Nanobody designs against a bacterial glyoxalase-like domain protein

Target, a bacterial glyoxalase-like domain protein: MTTAQKHKVLGLGGVFIRAHNPAALAAWYREHLGFEVQDFGGSFGAIFPFAERETGYQLWTAFPADTPYLGGAAQAQMLNFRVADLDGLLAQLRAAGVSVEEDIERSEYGAFGWCRDGEGNRVELWQPPTE

Starting nanobody, numbered sequentially like the target: QVQLVETGGGLVQAGGSLRLSCAASGNVSSIKIMGWYRQAPGKQRELVAAIYNDGVPDYADSVQGRFTISRDNAKNAVYLQMNSLTPEDTAVYFCNADRGRGMFRTDDDNYWGQGTQVTVSS

Folding the sequences together gives this model.
């Protein structure tokens, strides 16, 4: 007896966003979040290679349509980036004049902070738990 | 626990103004986002305005330019100045506070006030 195998996705492959000024926004991410930006012929992006022994997980979540959590009605999604040292990065962002929300959320899921990117999008920064 | 108390509702004629206030008490250090929702009879509750703790506001299209949300982080309070009111603004207005526990949110991450009635007569 054989069970038919369903095809499925393996996880996120990439994220693509619209920007009013792609070059300027990418430069903001390079300067403030350390992206290694490449020019793809009018679009600008960064490739984050998997580490050979990468562990952890990705999360996909559908929020209610009226949630403000994602950064406001004009923002259909909020990007979450993993960071190694949240306190250090937030201090660096504040020193550079980036809008950084004051409170860090800490729990068994790690530490979370929020900022606004060069086009005003709310961004979530996540330091995963070490244990 | 966070408790939210709204004030400032009432009856006003079309074209008039009201100012809603909401004060938070309890474990207020966990609040990331404050805002106002409204629910008219027979309709679903809808977001009116939200404000982040960096002061950035967001507004529903139907109130943009007429309503102004503001926040006093020292008092853990949020305010909604409502100008140029029309009968379509008649609703119960609810204050909301969101803990913003990151991407692992639960239903316990939101707190709601009891609501305050706003009635706009023609």
């Amino acid at each position: 007896m054989t069970t038919a195998q369903k095809h499925k996705v393996l996880g996120l492959g990439g994220v693509f966003i619209r920007a009013h000024n792609p070059a300027a926004l990418a430069a903001w991410y390079r300067e403030h979040l350390g992206f290694e930006v490449q020019d793809f012929g009018g679009s600008f992006g960064a490739i984050f290679p998997f580490a050979e022994r990468e562990t952890g997980y990705q999360l996909w979540t559908a929020f209610p349509a009226d949630t403000p959590y994602l950064g406001g009605a004009a923002q259909a999604q909020m990007l979450n980036f993993r960071v190694a040292d949240l306190d250090g990065l937030l201090a660096q962002l504040r020193a550079a004049g980036v809008s950084v929300e004051e409170d860090i959320e800490r729990s068994e899921y790690g530490a979370f902070g929020w900022c606004r990117d060069g086009e005003g999008n709310r961004v979530e920064l996540w330091q995963p738990p070490t244990e | 626990q966070v408790q939210l108390v709204e004030t400032g509702g009432g009856l006003v004629q079309a074209g008039g103004s009201l100012r809603l206030s909401c004060a938070a008490s309890g474990n207020v250090s966990s609040i990331k986002i404050m805002g106002w929702y409204r629910q008219a009879p027979g309709k679903q509750r809808e977001l009116v305005a939200a404000i982040y703790n960096d002061g950035v506001p967001d507004y529903a299209d139907s109130v943009q330019g007429r309503f102004t949300i503001s926040r006093d982080n020292a008092k853990n309070a949020v305010y909604l100045q409502m100008n140029s009111l029309t009968p379509e603004d008649t609703a119960v207005y609810f204050c909301n506070a969101d803990r913003g526990r990151g991407m692992f949110r639960t239903d316990d991450d939101n707190y709601w006030g009891q609501g305050t009635q706003v009635t706009v007569s023609s």

Nothing was measured in a lab, so every structure and every effect described here is a computed prediction.

The first design made the swap D58→S in CDR2 of the starting nanobody, which had no reliable pose to show contacts. The variant was predicted to be the stronger binder and became the reference, the best design so far. S58 only grazed target G72, so the gain may have come from removing a charge beside that loop.

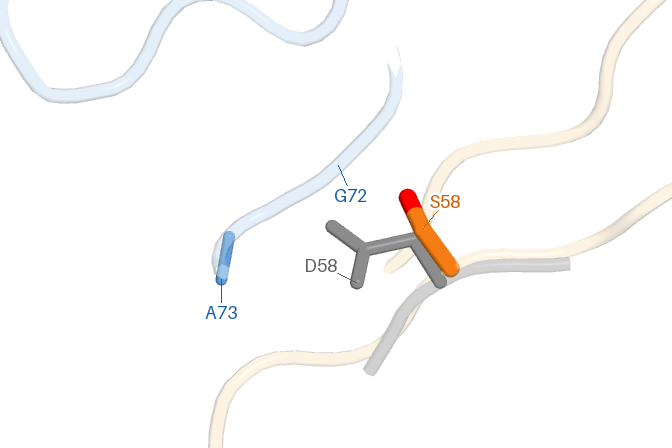
D58→S near target G72 and A73, with the old side chain gray, the new one orange and target residues blue. Here and below, any dashes link polar atoms that lie close in one sampled model; the discussion ignores those that don't recur across predictions.

The next design combined I33→P in CDR1 with R101→I in CDR3. I33 had rested against target P68 and Y69, and R101 against target E105. For this pair, the computed verdict was unfavorable. P33 kept only P68, while I101 met E105 and F112. Binder S30 gained a hydrogen bond to E105, but binder L47 and M103 lost target P68 and F112, respectively. Neither swap could be blamed alone.

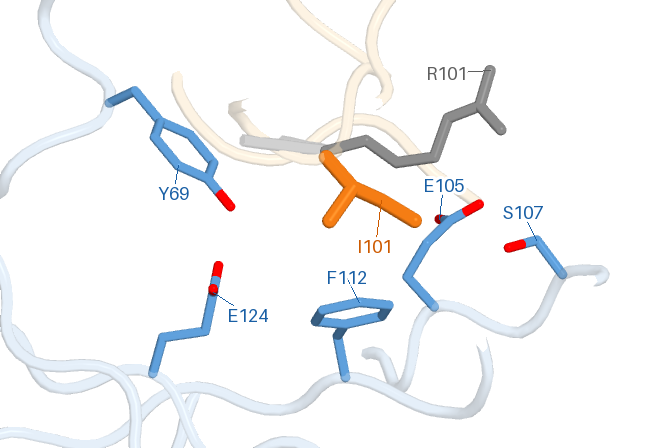
R101→I with target Y69, E105, S107, F112 and E124.

M103→P replaced a CDR3 methionine that lay against target L59, F112 and W126. The predicted affinity improved, and this design became the reference. Proline kept L59 and F112 without reaching W126. Its ring may have stiffened the loop while still suiting the hydrophobic surface.

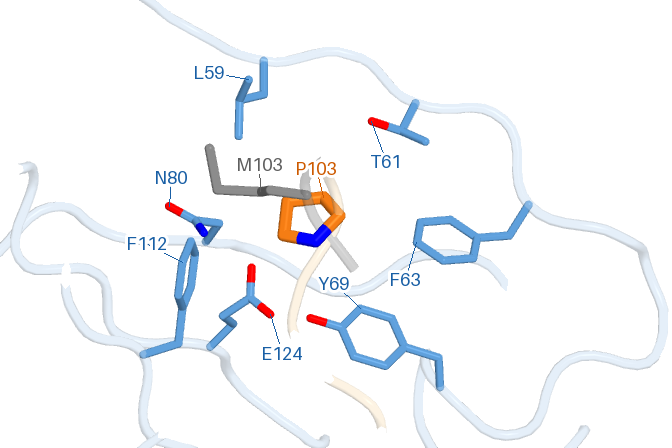
M103→P with target L59, T61, F63, Y69 and F112 among the residues drawn.

Y52→K changed a CDR2 tyrosine that hydrogen-bonded to the backbone of target P68 and G71 and leaned on both, as well as on R122. In this variant, modelled recognition of the target was far poorer, and no dependable pose emerged. Lysine probably could not replace the ring and hydroxyl, and it would bring a positive charge near R122.

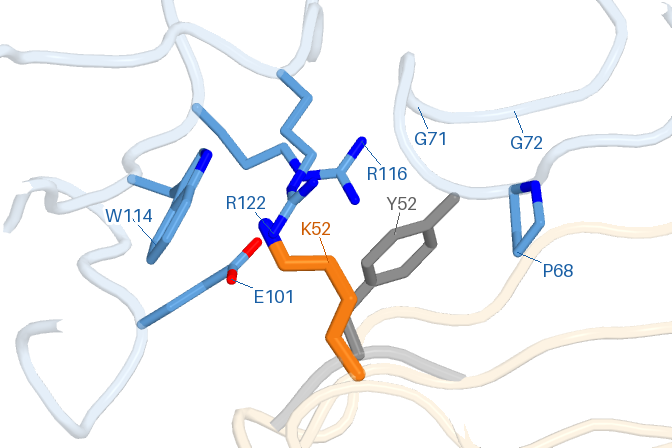
Y52→K, overlaid on the earlier design's pose, near target P68, G71, G72 and R122.

V56→M lengthened a CDR2 side chain touching target R116. Variant and reference were predicted to bind about the same, so valine stayed. Methionine also touched R116, apparently adding nothing useful, and a backbone hydrogen bond from binder G102 to target Y69 disappeared.

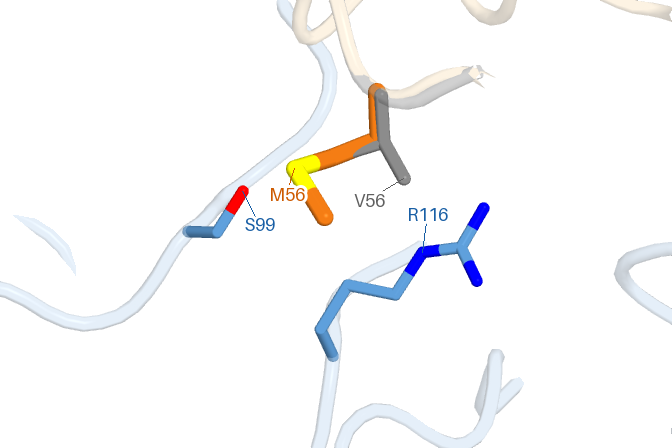
V56→M beside target S99 and R116.

R105→Y replaced a CDR3 arginine that had no lasting contact with the target. The variant was the stronger binder in the prediction and became the reference. Y105 settled against target Y109, and this aromatic pairing likely explained the gain. Binder N53 traded a hydrogen bond to the backbone of target E102 for contact with E101, and binder G102 lost its bond to target Y69.

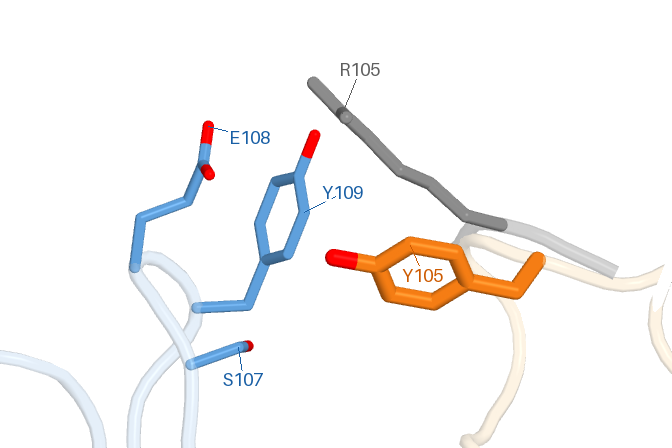
R105→Y with target S107, E108 and Y109.

F104→E put an acid in place of a CDR3 ring nestled among target Y57, L59, Y109 and F112. Here the predicted verdict on binding was unfavorable. Glutamate held on to Y109 alone, and binder N53 moved from target E101 back to the E102 backbone. A charged group was probably a poor match for this oily patch.

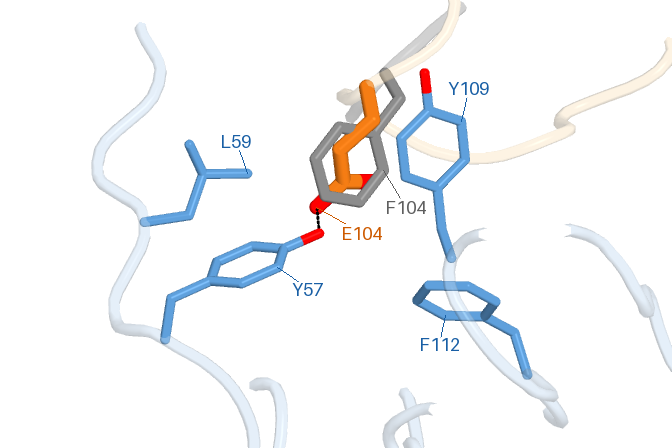
F104→E with target Y57, L59, Y109 and F112.

S58→L enlarged the CDR2 serine that brushed target G71 and G72. The computed affinity declined sharply. Leucine pressed against target P68 and G72, and binder A50 also reached P68. However, framework Y37 lost its hydrogen bond and packing with target D66, and framework L47 lost P68. The extra bulk seemed to unseat this target loop from the framework.

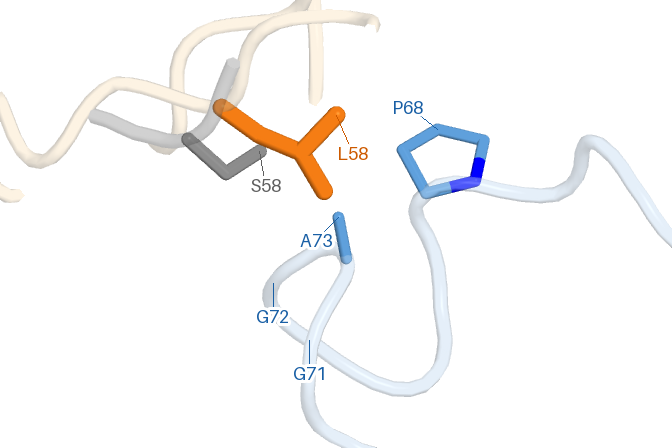
S58→L with target P68, G71, G72 and A73.

Another design paired D54→S with S58→G in CDR2. D54 had a hydrogen bond to target S99 and a salt bridge to R116, but also sat against the like-charged E101; S58 skimmed target G71 and G72. Predicted recognition was better, and both swaps entered the reference. S54 kept only the E101 contact, and G58 still skimmed the glycines. Binder L47, D98 and P103 gained target A73, P68 and F63, respectively. Relief of charge repulsion, extra room at position 58, or both could have been responsible.

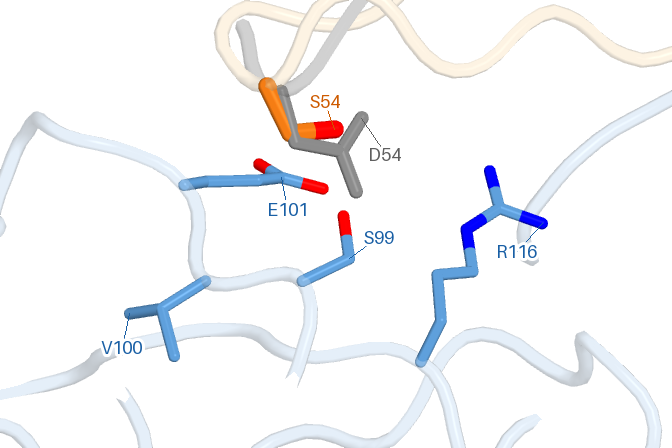
D54→S with target S99, V100, E101 and R116.

G102→D added a side chain where CDR3 passed lightly over target F63 and Y69. Against the reference, the variant was expected to bind far more weakly, and it could not be placed with confidence. The loop may have needed glycine's small size or backbone freedom, and an acid would suit those aromatic neighbors poorly.

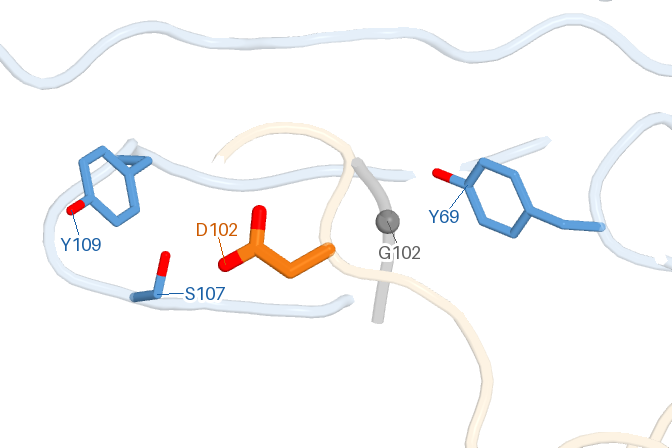
G102→D with target Y69, S107 and Y109.

P103→Q replaced the CDR3 proline, which by then rested on target T61, F63 and Y69. The variant was modelled as much the weaker binder. Glutamine touched L59 and F63 but lost T61 and Y69. Since proline had also outdone methionine, a compact, rigid residue seemed to fit here better than a long, flexible one.

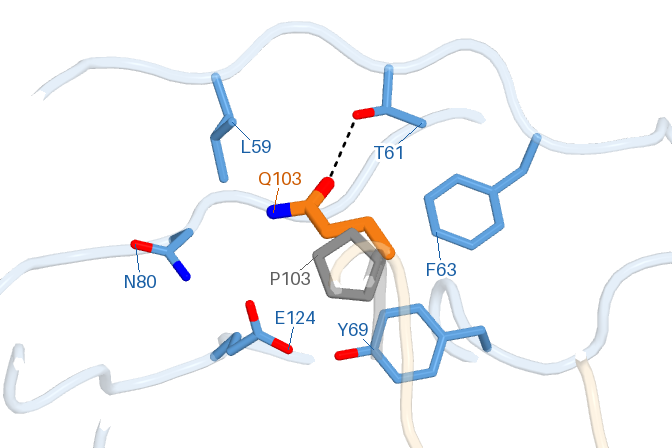
P103→Q with target L59, T61, F63, Y69, N80 and E124.

K32→R altered a CDR1 lysine that formed a salt bridge with target E105 and lay along W114. The computed verdict was neutral, and lysine stayed. Arginine preserved both interactions, though binder N53 lost its hydrogen bond to target D103. Either long, positive side chain appeared to serve.

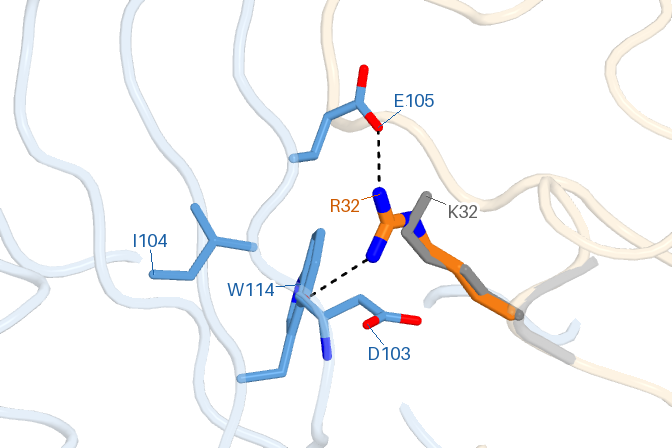
K32→R with target D103, I104, E105 and W114.

Y52→K was then made in the updated reference, where the CDR2 tyrosine hydrogen-bonded to the backbone of target P68 and G72 and contacted P68, G71, E101 and R122. Predicted affinity fell steeply, again with no trustworthy pose. Even with the acidic E101 nearby, lysine apparently could not stand in for tyrosine.

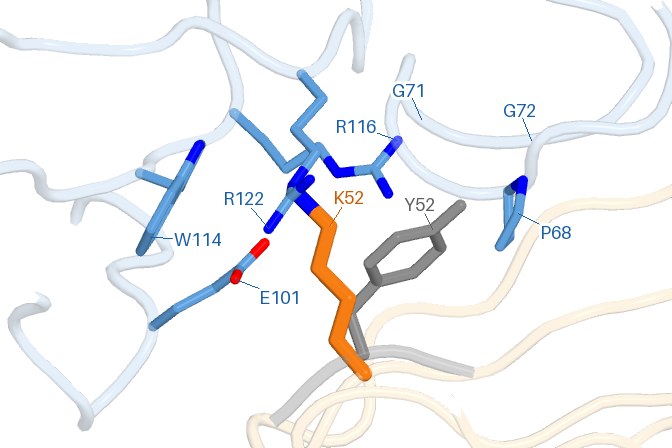
Y52→K, overlaid on the earlier design's pose, with target P68, G71, G72, E101, W114, R116 and R122.

Y105→H changed the CDR3 ring that lay against target Y109. Modelled recognition was much poorer, and the pose became uncertain. Tyrosine had now outperformed both arginine and histidine, suggesting that this site favored a larger, less polar ring, although no contacts were available to confirm that.

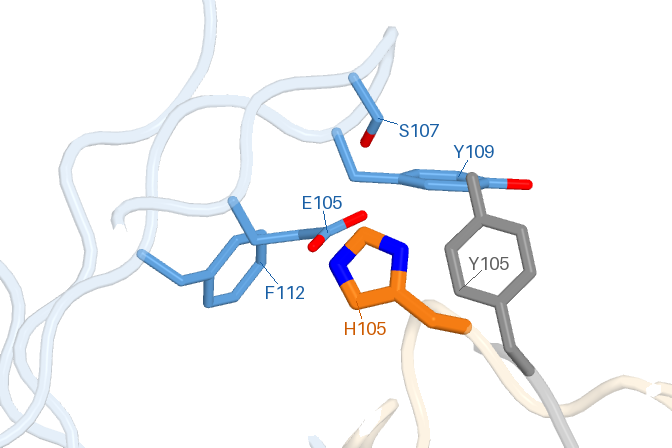
Y105→H with target E105, S107, Y109 and F112.

G100→V put a branched side chain on a CDR3 glycine that just reached target Y69 and W114. Compared with the reference, the variant was predicted to bind more weakly. Valine contacted Y69, and binder K32 and N53 added packing with target E105 and E102. But binder P103 shifted from target T61 and F63 to F112, and binder Y105 left target Y109. Valine probably pushed the loop out of its preferred shape.

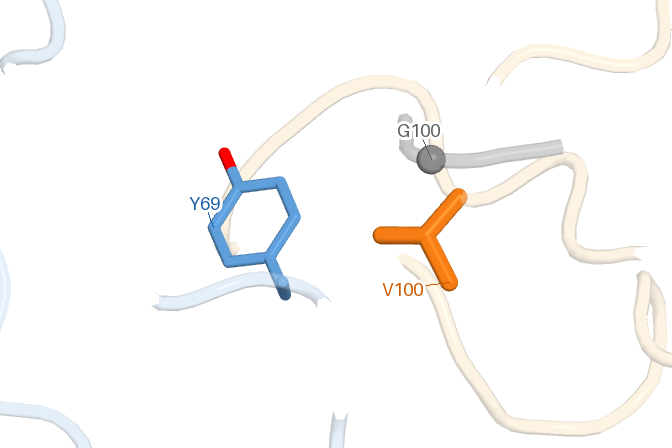
G100→V beside target Y69.

R101→S shortened the CDR3 arginine lying against target E105. This variant was the weaker binder by prediction. Serine scarcely reached E105, binder P103 again slid from target T61 and F63 to F112, and binder L47 lost target D66. A long, positive side chain beside E105 may have helped position the loop, which would also fit the earlier design containing I101.

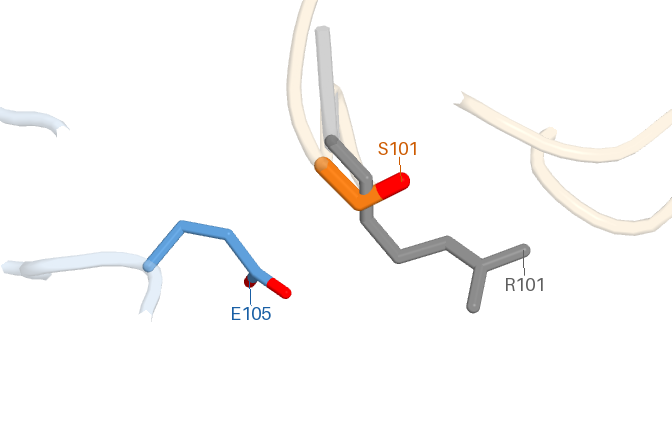
R101→S beside target E105.

The best design overall carried D54→S, D58→G, M103→P and R105→Y. It was predicted to bind far better than the start, though its modelled interface was only moderately certain.

Final nanobody: QVQLVETGGGLVQAGGSLRLSCAASGNVSSIKIMGWYRQAPGKQRELVAAIYNSGVPGYADSVQGRFTISRDNAKNAVYLQMNSLTPEDTAVYFCNADRGRGPFYTDDDNYWGQGTQVTVSS

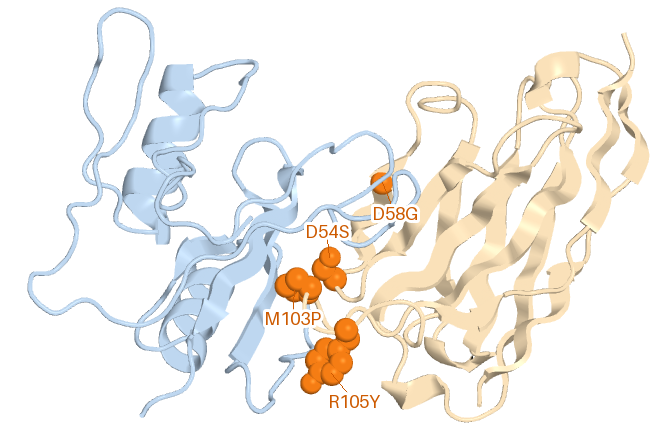
The whole final complex, with the target pale blue, the binder pale orange and side chains that differ from the start as orange spheres.

For this target, the predictions favored a nonpolar, aromatic CDR3 tip: binder P103 on target T61, F63 and Y69, binder F104 among target Y57, L59, Y109 and F112, and binder Y105 against target Y109. They also favored keeping binder Y52 against the target loop from P68 to G72, with glycine or serine nearby at binder position 58. Target E105 was best met by lysine or arginine at binder position 32 and arginine at 101. Framework Y37, R45 and L47 held target D66 in the final model, but were never swapped. Binder position 56 tolerated valine or methionine, and serine at 54 was supported only together with G58. The changes to avoid, by these predictions, were lysine at binder position 52, bulk or acid at 58, valine or aspartate in place of glycines 100 and 102 respectively, and more polar replacements at 103 to 105.